# Nanobody design against a Methylobacterium HEAT repeat domain-containing protein

Target sequence: MIAPCDQFGPWRPDITDAERLARLRSLRAIAHLTLGPRGEAFAVALRLSERDPDQLPVALRALDALAPLDRRQVLASFASLHRTTA

Starting nanobody, numbered sequentially along the chain: EVQLLESGGGLVQPGGSLRLSCAASGRIFSFNLMAWFRQAPGKERELVSEITRSGDTEYADSVKGRFTISRDNSKNTLYLQMNSLKPEDTAVYYCNATRLRGGRLDKYWGQGTLVTVSS

Predicted complex (target, then binder):
Amino acid sequence: MIAPCDQFGPWRPDITDAERLARLRSLRAIAHLTLGPRGEAFAVALRLSERDPDQLPVALRALDALAPLDRRQVLASFASLHRTTA
Amino acid sequence: EVQLLESGGGLVQPGGSLRLSCAASGRIFSFNLMAWFRQAPGKERELVSEITRSGDTEYADSVKGRFTISRDNSKNTLYLQMNSLKPEDTAVYYCNATRLRGGRLDKYWGQGTLVTVSS
Repeated sequence: MIAPCDQFGPWRPDITDAERLARLRSLRAIAHLTLGPRGEAFAVALRLSERDPDQLPVALRALDALAPLDRRQVLASFASLHRTTA
Repeated sequence: EVQLLESGGGLVQPGGSLRLSCAASGRIFSFNLMAWFRQAPGKERELVSEITRSGDTEYADSVKGRFTISRDNSKNTLYLQMNSLKPEDTAVYYCNATRLRGGRLDKYWGQGTLVTVSS
């Protein structure tokens, strides 16, 4: 089972393009706010994915390449945001 | 080593046009993201425009409708067409290229080209 925050990730095939864009932009903001420079590669990968779905696997790999604590912080913040709005 | 060299800056009257070029020593299609930044005296450097490898463009609100970013992969060159220039566009303009490799960013900057908009 993928982590609970992956339920709301931009990688899901069953969301609209508008929802995917919103999720990508939320993750970019979270990466900047929580990680600063350490999250920049992930933030760039997300930016590249906004209008190019072929880049989504690259963004997922960039997430997985974060240090374990950084990855957990980003995913926890993202899950908290969607729990609040869902 | 990738080198970026800007050209095309100069003195121009308000309402005029300039076309900036950024020549790359490497293949520009290898960059995931290319951009123009500018820095006016006493101000922080700001993003003017960016273009992804797939051609998706973004513009700062202050330049939308007046500036156009483009790239020509056969010439290894990034362009910024600047129309309807205003004195507040006066700045040093920098070319930037970003390559994403396995979760790492490689960023390259040019030396800058000065644009002065004044009567």

All structures and binding effects here are computed predictions, not measurements.

## CDR2 and the CDR3 salt bridge

The T52→W candidate is set against the starting design, the initial running best, and its predicted binding is far inferior. The binder's T52, in CDR2, rests against target L48, whereas the tryptophan variant has no reliable pose. The large ring may not fit these surroundings as they stand.

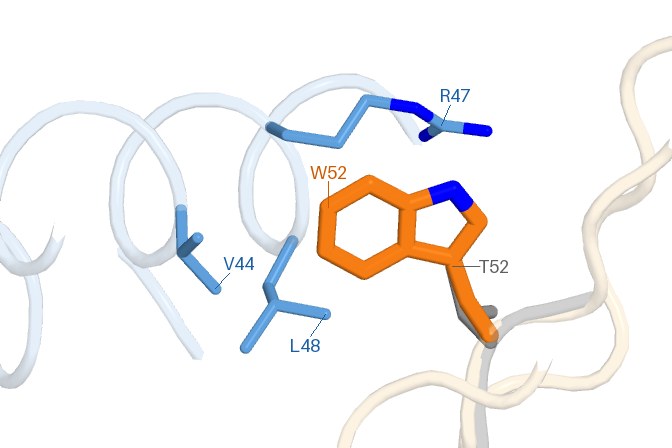
T52→W, overlaid on the earlier pose near target V44, R47 and L48, with the old side chain gray, the new one orange and target residues blue. In every panel, a dashed line is a polar contact in that particular model; the text goes by what most predictions agree on, which may be fewer bonds.

For K107→R in CDR3, we'd expect binding on par with the running best's. Lysine and arginine both form a salt bridge with target E40, so either positive group seems to serve. The substitution is not kept.

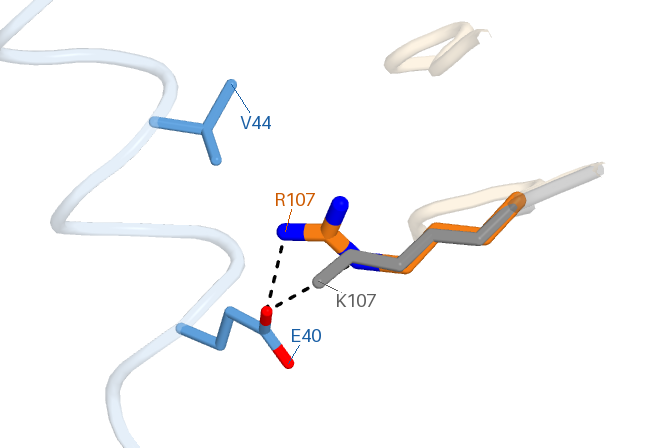
K107→R beside target E40 and V44.

The D56→Y candidate is predicted to bind more avidly than the running best, and takes its place. In CDR2, aspartate forms a salt bridge with target R47 and leans on R51, while tyrosine lies against target R51, D52 and P53.

The pose shifts too. Binder N32 and T52 leave target L48 to hydrogen-bond with target Q55 and D52 respectively, and binder L33 takes over at L48. Binder E58 also moves clear of the like-charged target E50. The gain may owe as much to this rearrangement as to the ring.

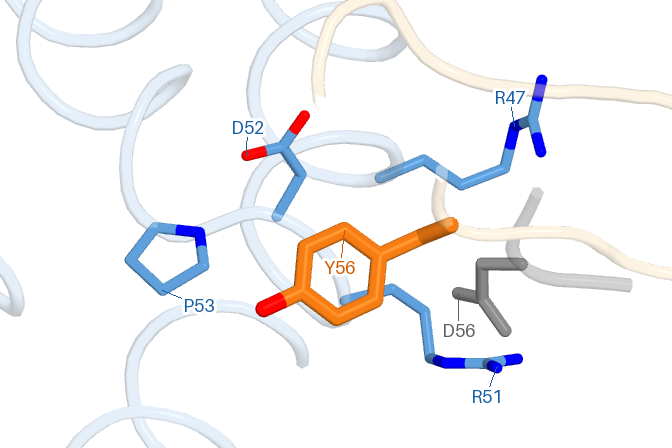
D56→Y with target R47, R51, D52 and P53.

With T52→W made on this new background, the predicted verdict is much worsened binding. The threonine now touches and hydrogen-bonds to target D52. Tryptophan removes that hydroxyl and adds bulk, and again no dependable pose emerges.

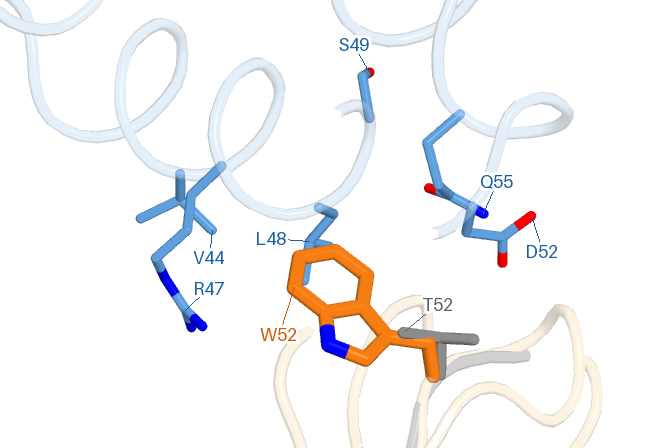
T52→W, overlaid on the earlier pose among target V44, R47, L48, S49, D52 and Q55.

The modelled interface with S54→G, E58→G and K107→S is far worse than the running best's. Beforehand, binder S54 hydrogen-bonds to target D52 and D54, while binder E58 and K107 form salt bridges with target R51 and E40. The candidate strips out all three side-chain partners and cannot be placed with confidence, so the individual costs are unknown.

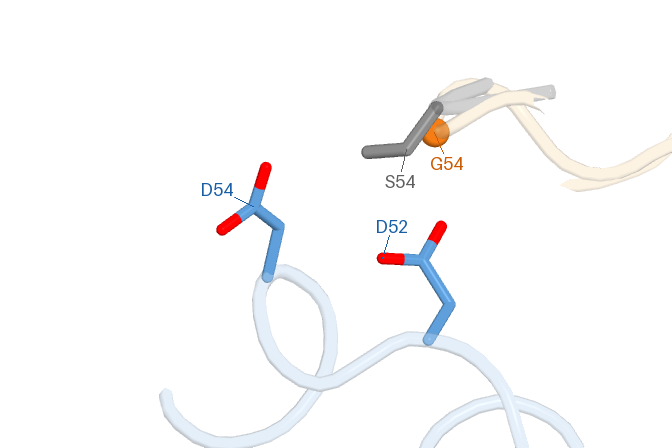
S54→G, overlaid on the earlier pose beside target D52 and D54.

## CDR3 on the helices, and the region around target D52

With L105→V and K107→R in place, modelled binding is stronger, and this becomes the running best. Binder L105 touches target E40, A41 and V44. The shorter valine keeps the first two, and binder L100 picks up V44. Arginine preserves the salt bridge to target E40. Its earlier neutral result points toward valine as the contributor, but that was on another background, and valine is never tested alone.

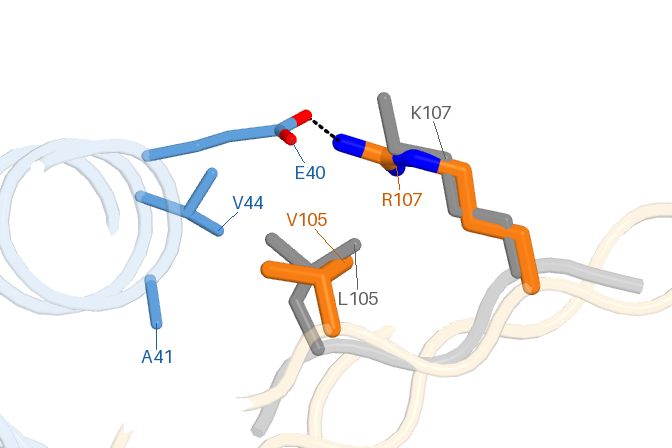
L105→V and K107→R against target E40, A41 and V44.

Set against the running best, S54→D, L100→V and G102→A give far inferior predicted binding. Aspartate replaces the serine's hydrogen bonds with a negative charge beside target D52 and D54. Valine retains target A41, V44 and V58 but loses A45. Alanine, like the glycine before it, only grazes the target. Repulsion and reduced hydrophobic contact are both plausible causes, though neither is isolated.

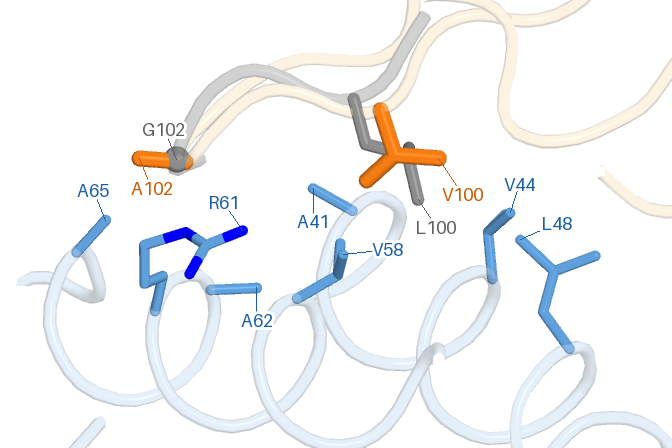
L100→V and G102→A near target A41, V44, L48, V58, R61, A62 and A65.

For N32→F, T52→R and R53→K, we'd expect much weaker binding than the running best's. Binder N32, in CDR1, hydrogen-bonds to target Q55, binder T52 does so to target D52, and binder R53 only brushes those two residues. No credible pose results. Replacing two small hydrogen-bonding groups with large ones may be responsible.

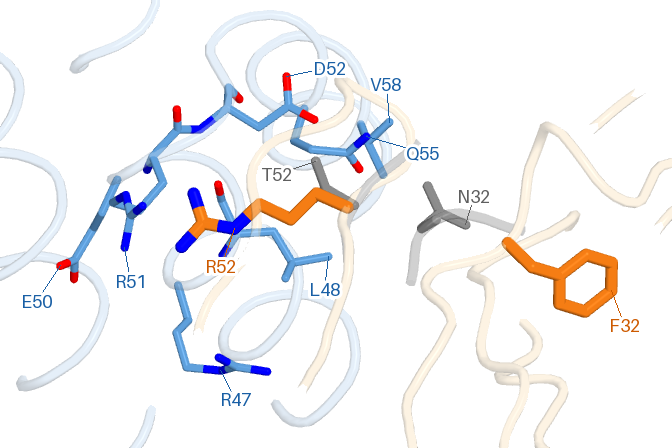
T52→R and N32→F, overlaid on the earlier pose near target R47, L48, E50, R51, D52, Q55 and V58.

The G103→L candidate is expected to bind far less avidly than the running best. This CDR3 glycine makes only glancing contact with target A41 and A65. Leucine reaches target A65 and L66, but binder L100 loses target A41. In this setting, the added bulk may unsettle the neighbouring hydrophobic contacts.

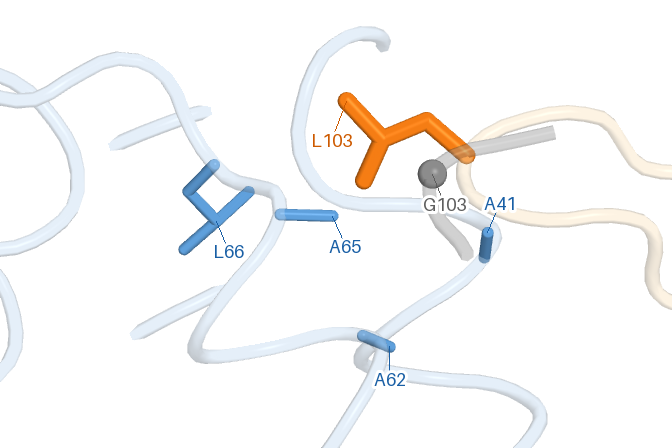
G103→L with target A41, A62, A65 and L66.

For T52→W, S54→N and G103→L together, the computed verdict is improved binding, and the candidate becomes the running best. Binder residue 52 leaves target D52, and its new ring lies against target R47, L48 and R51, with a hydrogen bond to the L48 backbone. Asparagine trades the serine's bonds to target D52 and D54 for one to the R51 backbone. Leucine now settles on target A62 and A65.

Elsewhere, binder N32 returns from target Q55 to L48, and binder E58 gains a salt bridge with target R47. Binder Y56 gives up target D52 and P53 while adding a hydrogen bond to R51. Both T52→W and G103→L fare badly alone, so their value evidently depends on context. Asparagine may help CDR2 sit in a way that accommodates the ring, but no candidate isolates it.

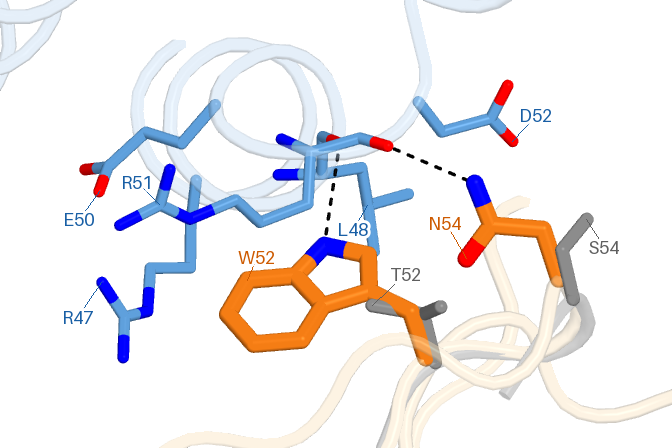
T52→W and S54→N near target R47, L48, E50, R51 and D52, with the old binder overlaid on the new pose.

## Around target R47, L48 and R51, and the CDR3 loop

The interface with L33→I in CDR1 is predicted to be worse than the running best's. Both isomers contact target L48, but binder W52 loses its bond to the L48 backbone and binder Y56 its bond to target R51. Binder E58's separation from target E50 evidently does not compensate. Branching closer to the backbone may nudge CDR2 out of position.

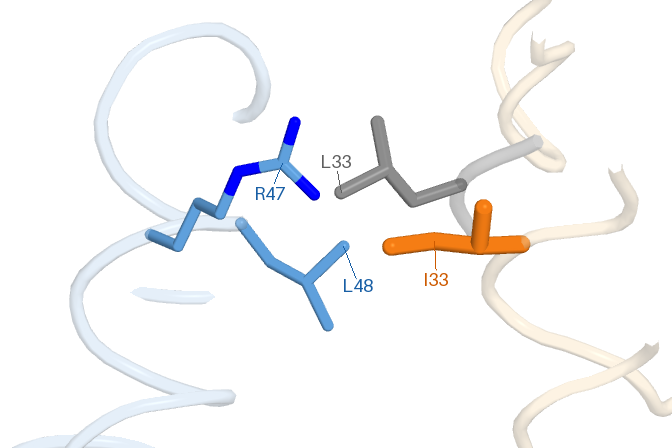
L33→I beside target R47 and L48.

With N32→D, E58→D and L100→I in place, predicted binding is far weaker, and the pose is uncertain. In the running best, binder N32 touches target L48, binder E58 pairs with target R47 and R51, and binder L100 covers target A41, V44, A45 and L48. These conservative-looking substitutions put charge beside a leucine, shorten a salt-bridging arm and reshape a hydrophobic contact. Any of them could matter.

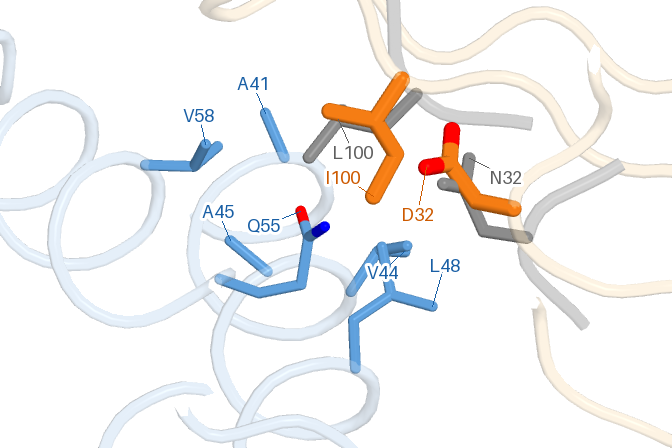
L100→I and N32→D near target A41, V44, A45, L48, Q55 and V58.

The Y56→K, L100→P and V105→P candidate is far inferior to the running best in modelled binding, and yields no trustworthy pose. It removes the tyrosine that engages target R51 and both CDR3 side chains covering target A41 and V44. Two prolines could also distort the loop, although their effect cannot be separated from the lysine's.

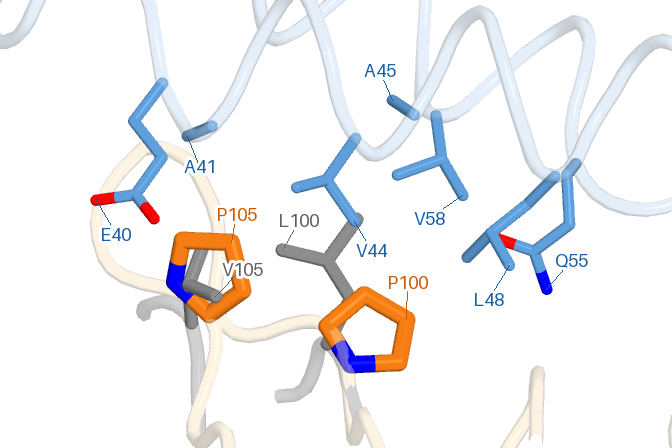
L100→P and V105→P, overlaid on the earlier pose near target E40, A41, V44, A45, L48, Q55 and V58.

For Y56→R, we'd expect binding on par with the running best's, and tyrosine stays. Tyrosine lies against target R51 and hydrogen-bonds to it. Arginine also lies against it and bonds to its backbone, while binder E58 adds contact with that residue. A broad, flat group able to hydrogen-bond may be enough here.

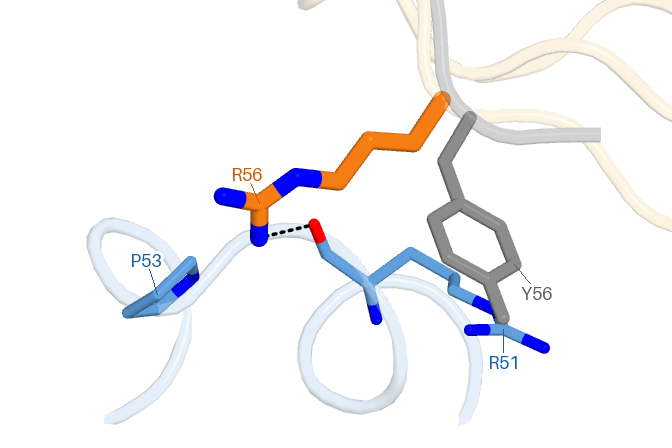
Y56→R beside target R51 and P53.

The L100→D and L103→Y candidate is predicted to bind far less avidly than the running best, and its pose shifts. Aspartate touches target V44 and V58 and bonds to the A45 backbone, but loses the leucine's contacts with A41 and L48. Tyrosine merely skims target A41 and A65, whereas leucine sits against A62 and A65. A charge on a nonpolar surface and a poorly seated ring may both contribute.

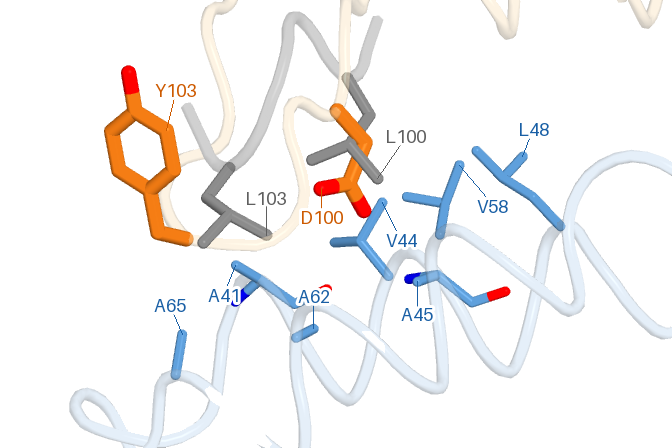
L100→D and L103→Y among target A41, V44, A45, L48, V58, A62 and A65.

The predicted verdict on E50→Y in the binder's CDR2 is greatly worsened binding. The glutamate forms a salt bridge with target R47, and with tyrosine no convincing pose is found. This single substitution suggests that the position needs the charge, cannot take the ring, or both.

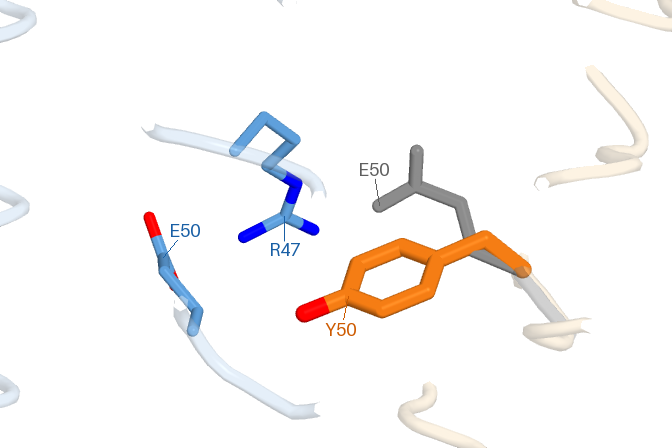
Binder E50→Y, overlaid on the earlier pose beside target R47 and E50.

The computed interface with G102→M is about equal to the running best's, and glycine is retained. Neither residue makes lasting contact with the target, which probably explains why this CDR3 position tolerates the change.

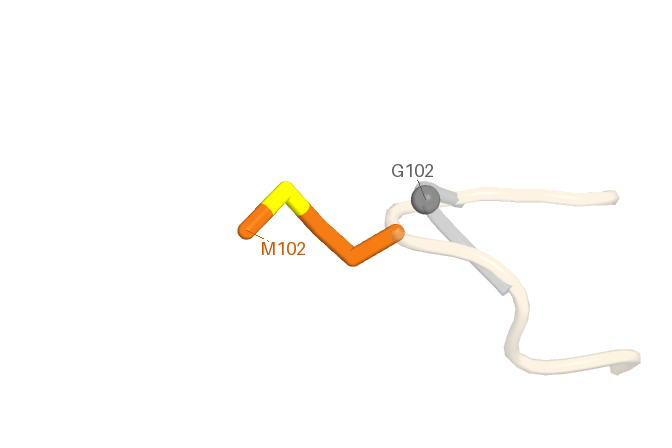
G102→M, with no target residue close enough to be drawn.

## What the predictions favor

The best design overall carries T52→W, S54→N, D56→Y, G103→L, L105→V and K107→R. It is predicted to bind far better than the starting nanobody, with moderate confidence in the modelled interface.

Final sequence: EVQLLESGGGLVQPGGSLRLSCAASGRIFSFNLMAWFRQAPGKERELVSEIWRNGYTEYADSVKGRFTISRDNSKNTLYLQMNSLKPEDTAVYYCNATRLRGLRVDRYWGQGTLVTVSS

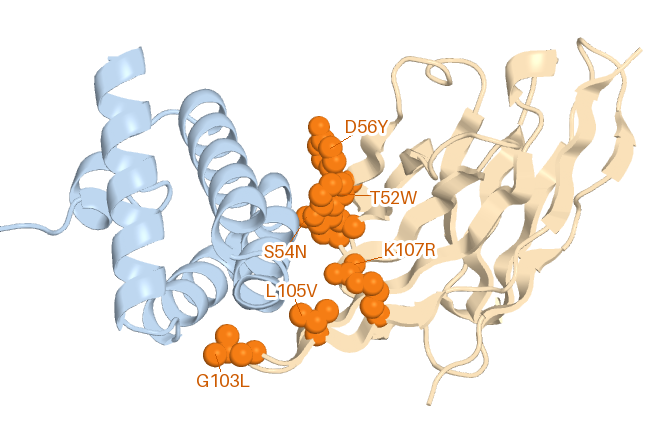
The final complex, with the target pale blue, the binder pale orange and side chains that differ from the start shown as orange spheres.

Around target R47 and R51, the predictions favor glutamates at binder positions 50 and 58, with tyrosine or arginine at 56. Binder W52 covers those arginines and target L48, but is favored only in the candidate that also introduces N54 and L103. In CDR1, N32 and L33 complete the contact with target L48, and leucine is preferred to isoleucine at 33.

On the helical patch formed by target A41, V44, A45, A62 and A65, the predictions favor aliphatic side chains: binder L100, V105 and, in that same combination, L103. Binder position 107 suits lysine or arginine opposite target E40, while position 102 appears to contribute little.

They argue against tyrosine at binder position 50 and against adding W52 or L103 alone. Replacing binder L100, placing an acid at binder position 54 and putting prolines in CDR3 also look unfavorable, though that evidence comes only from combined substitutions.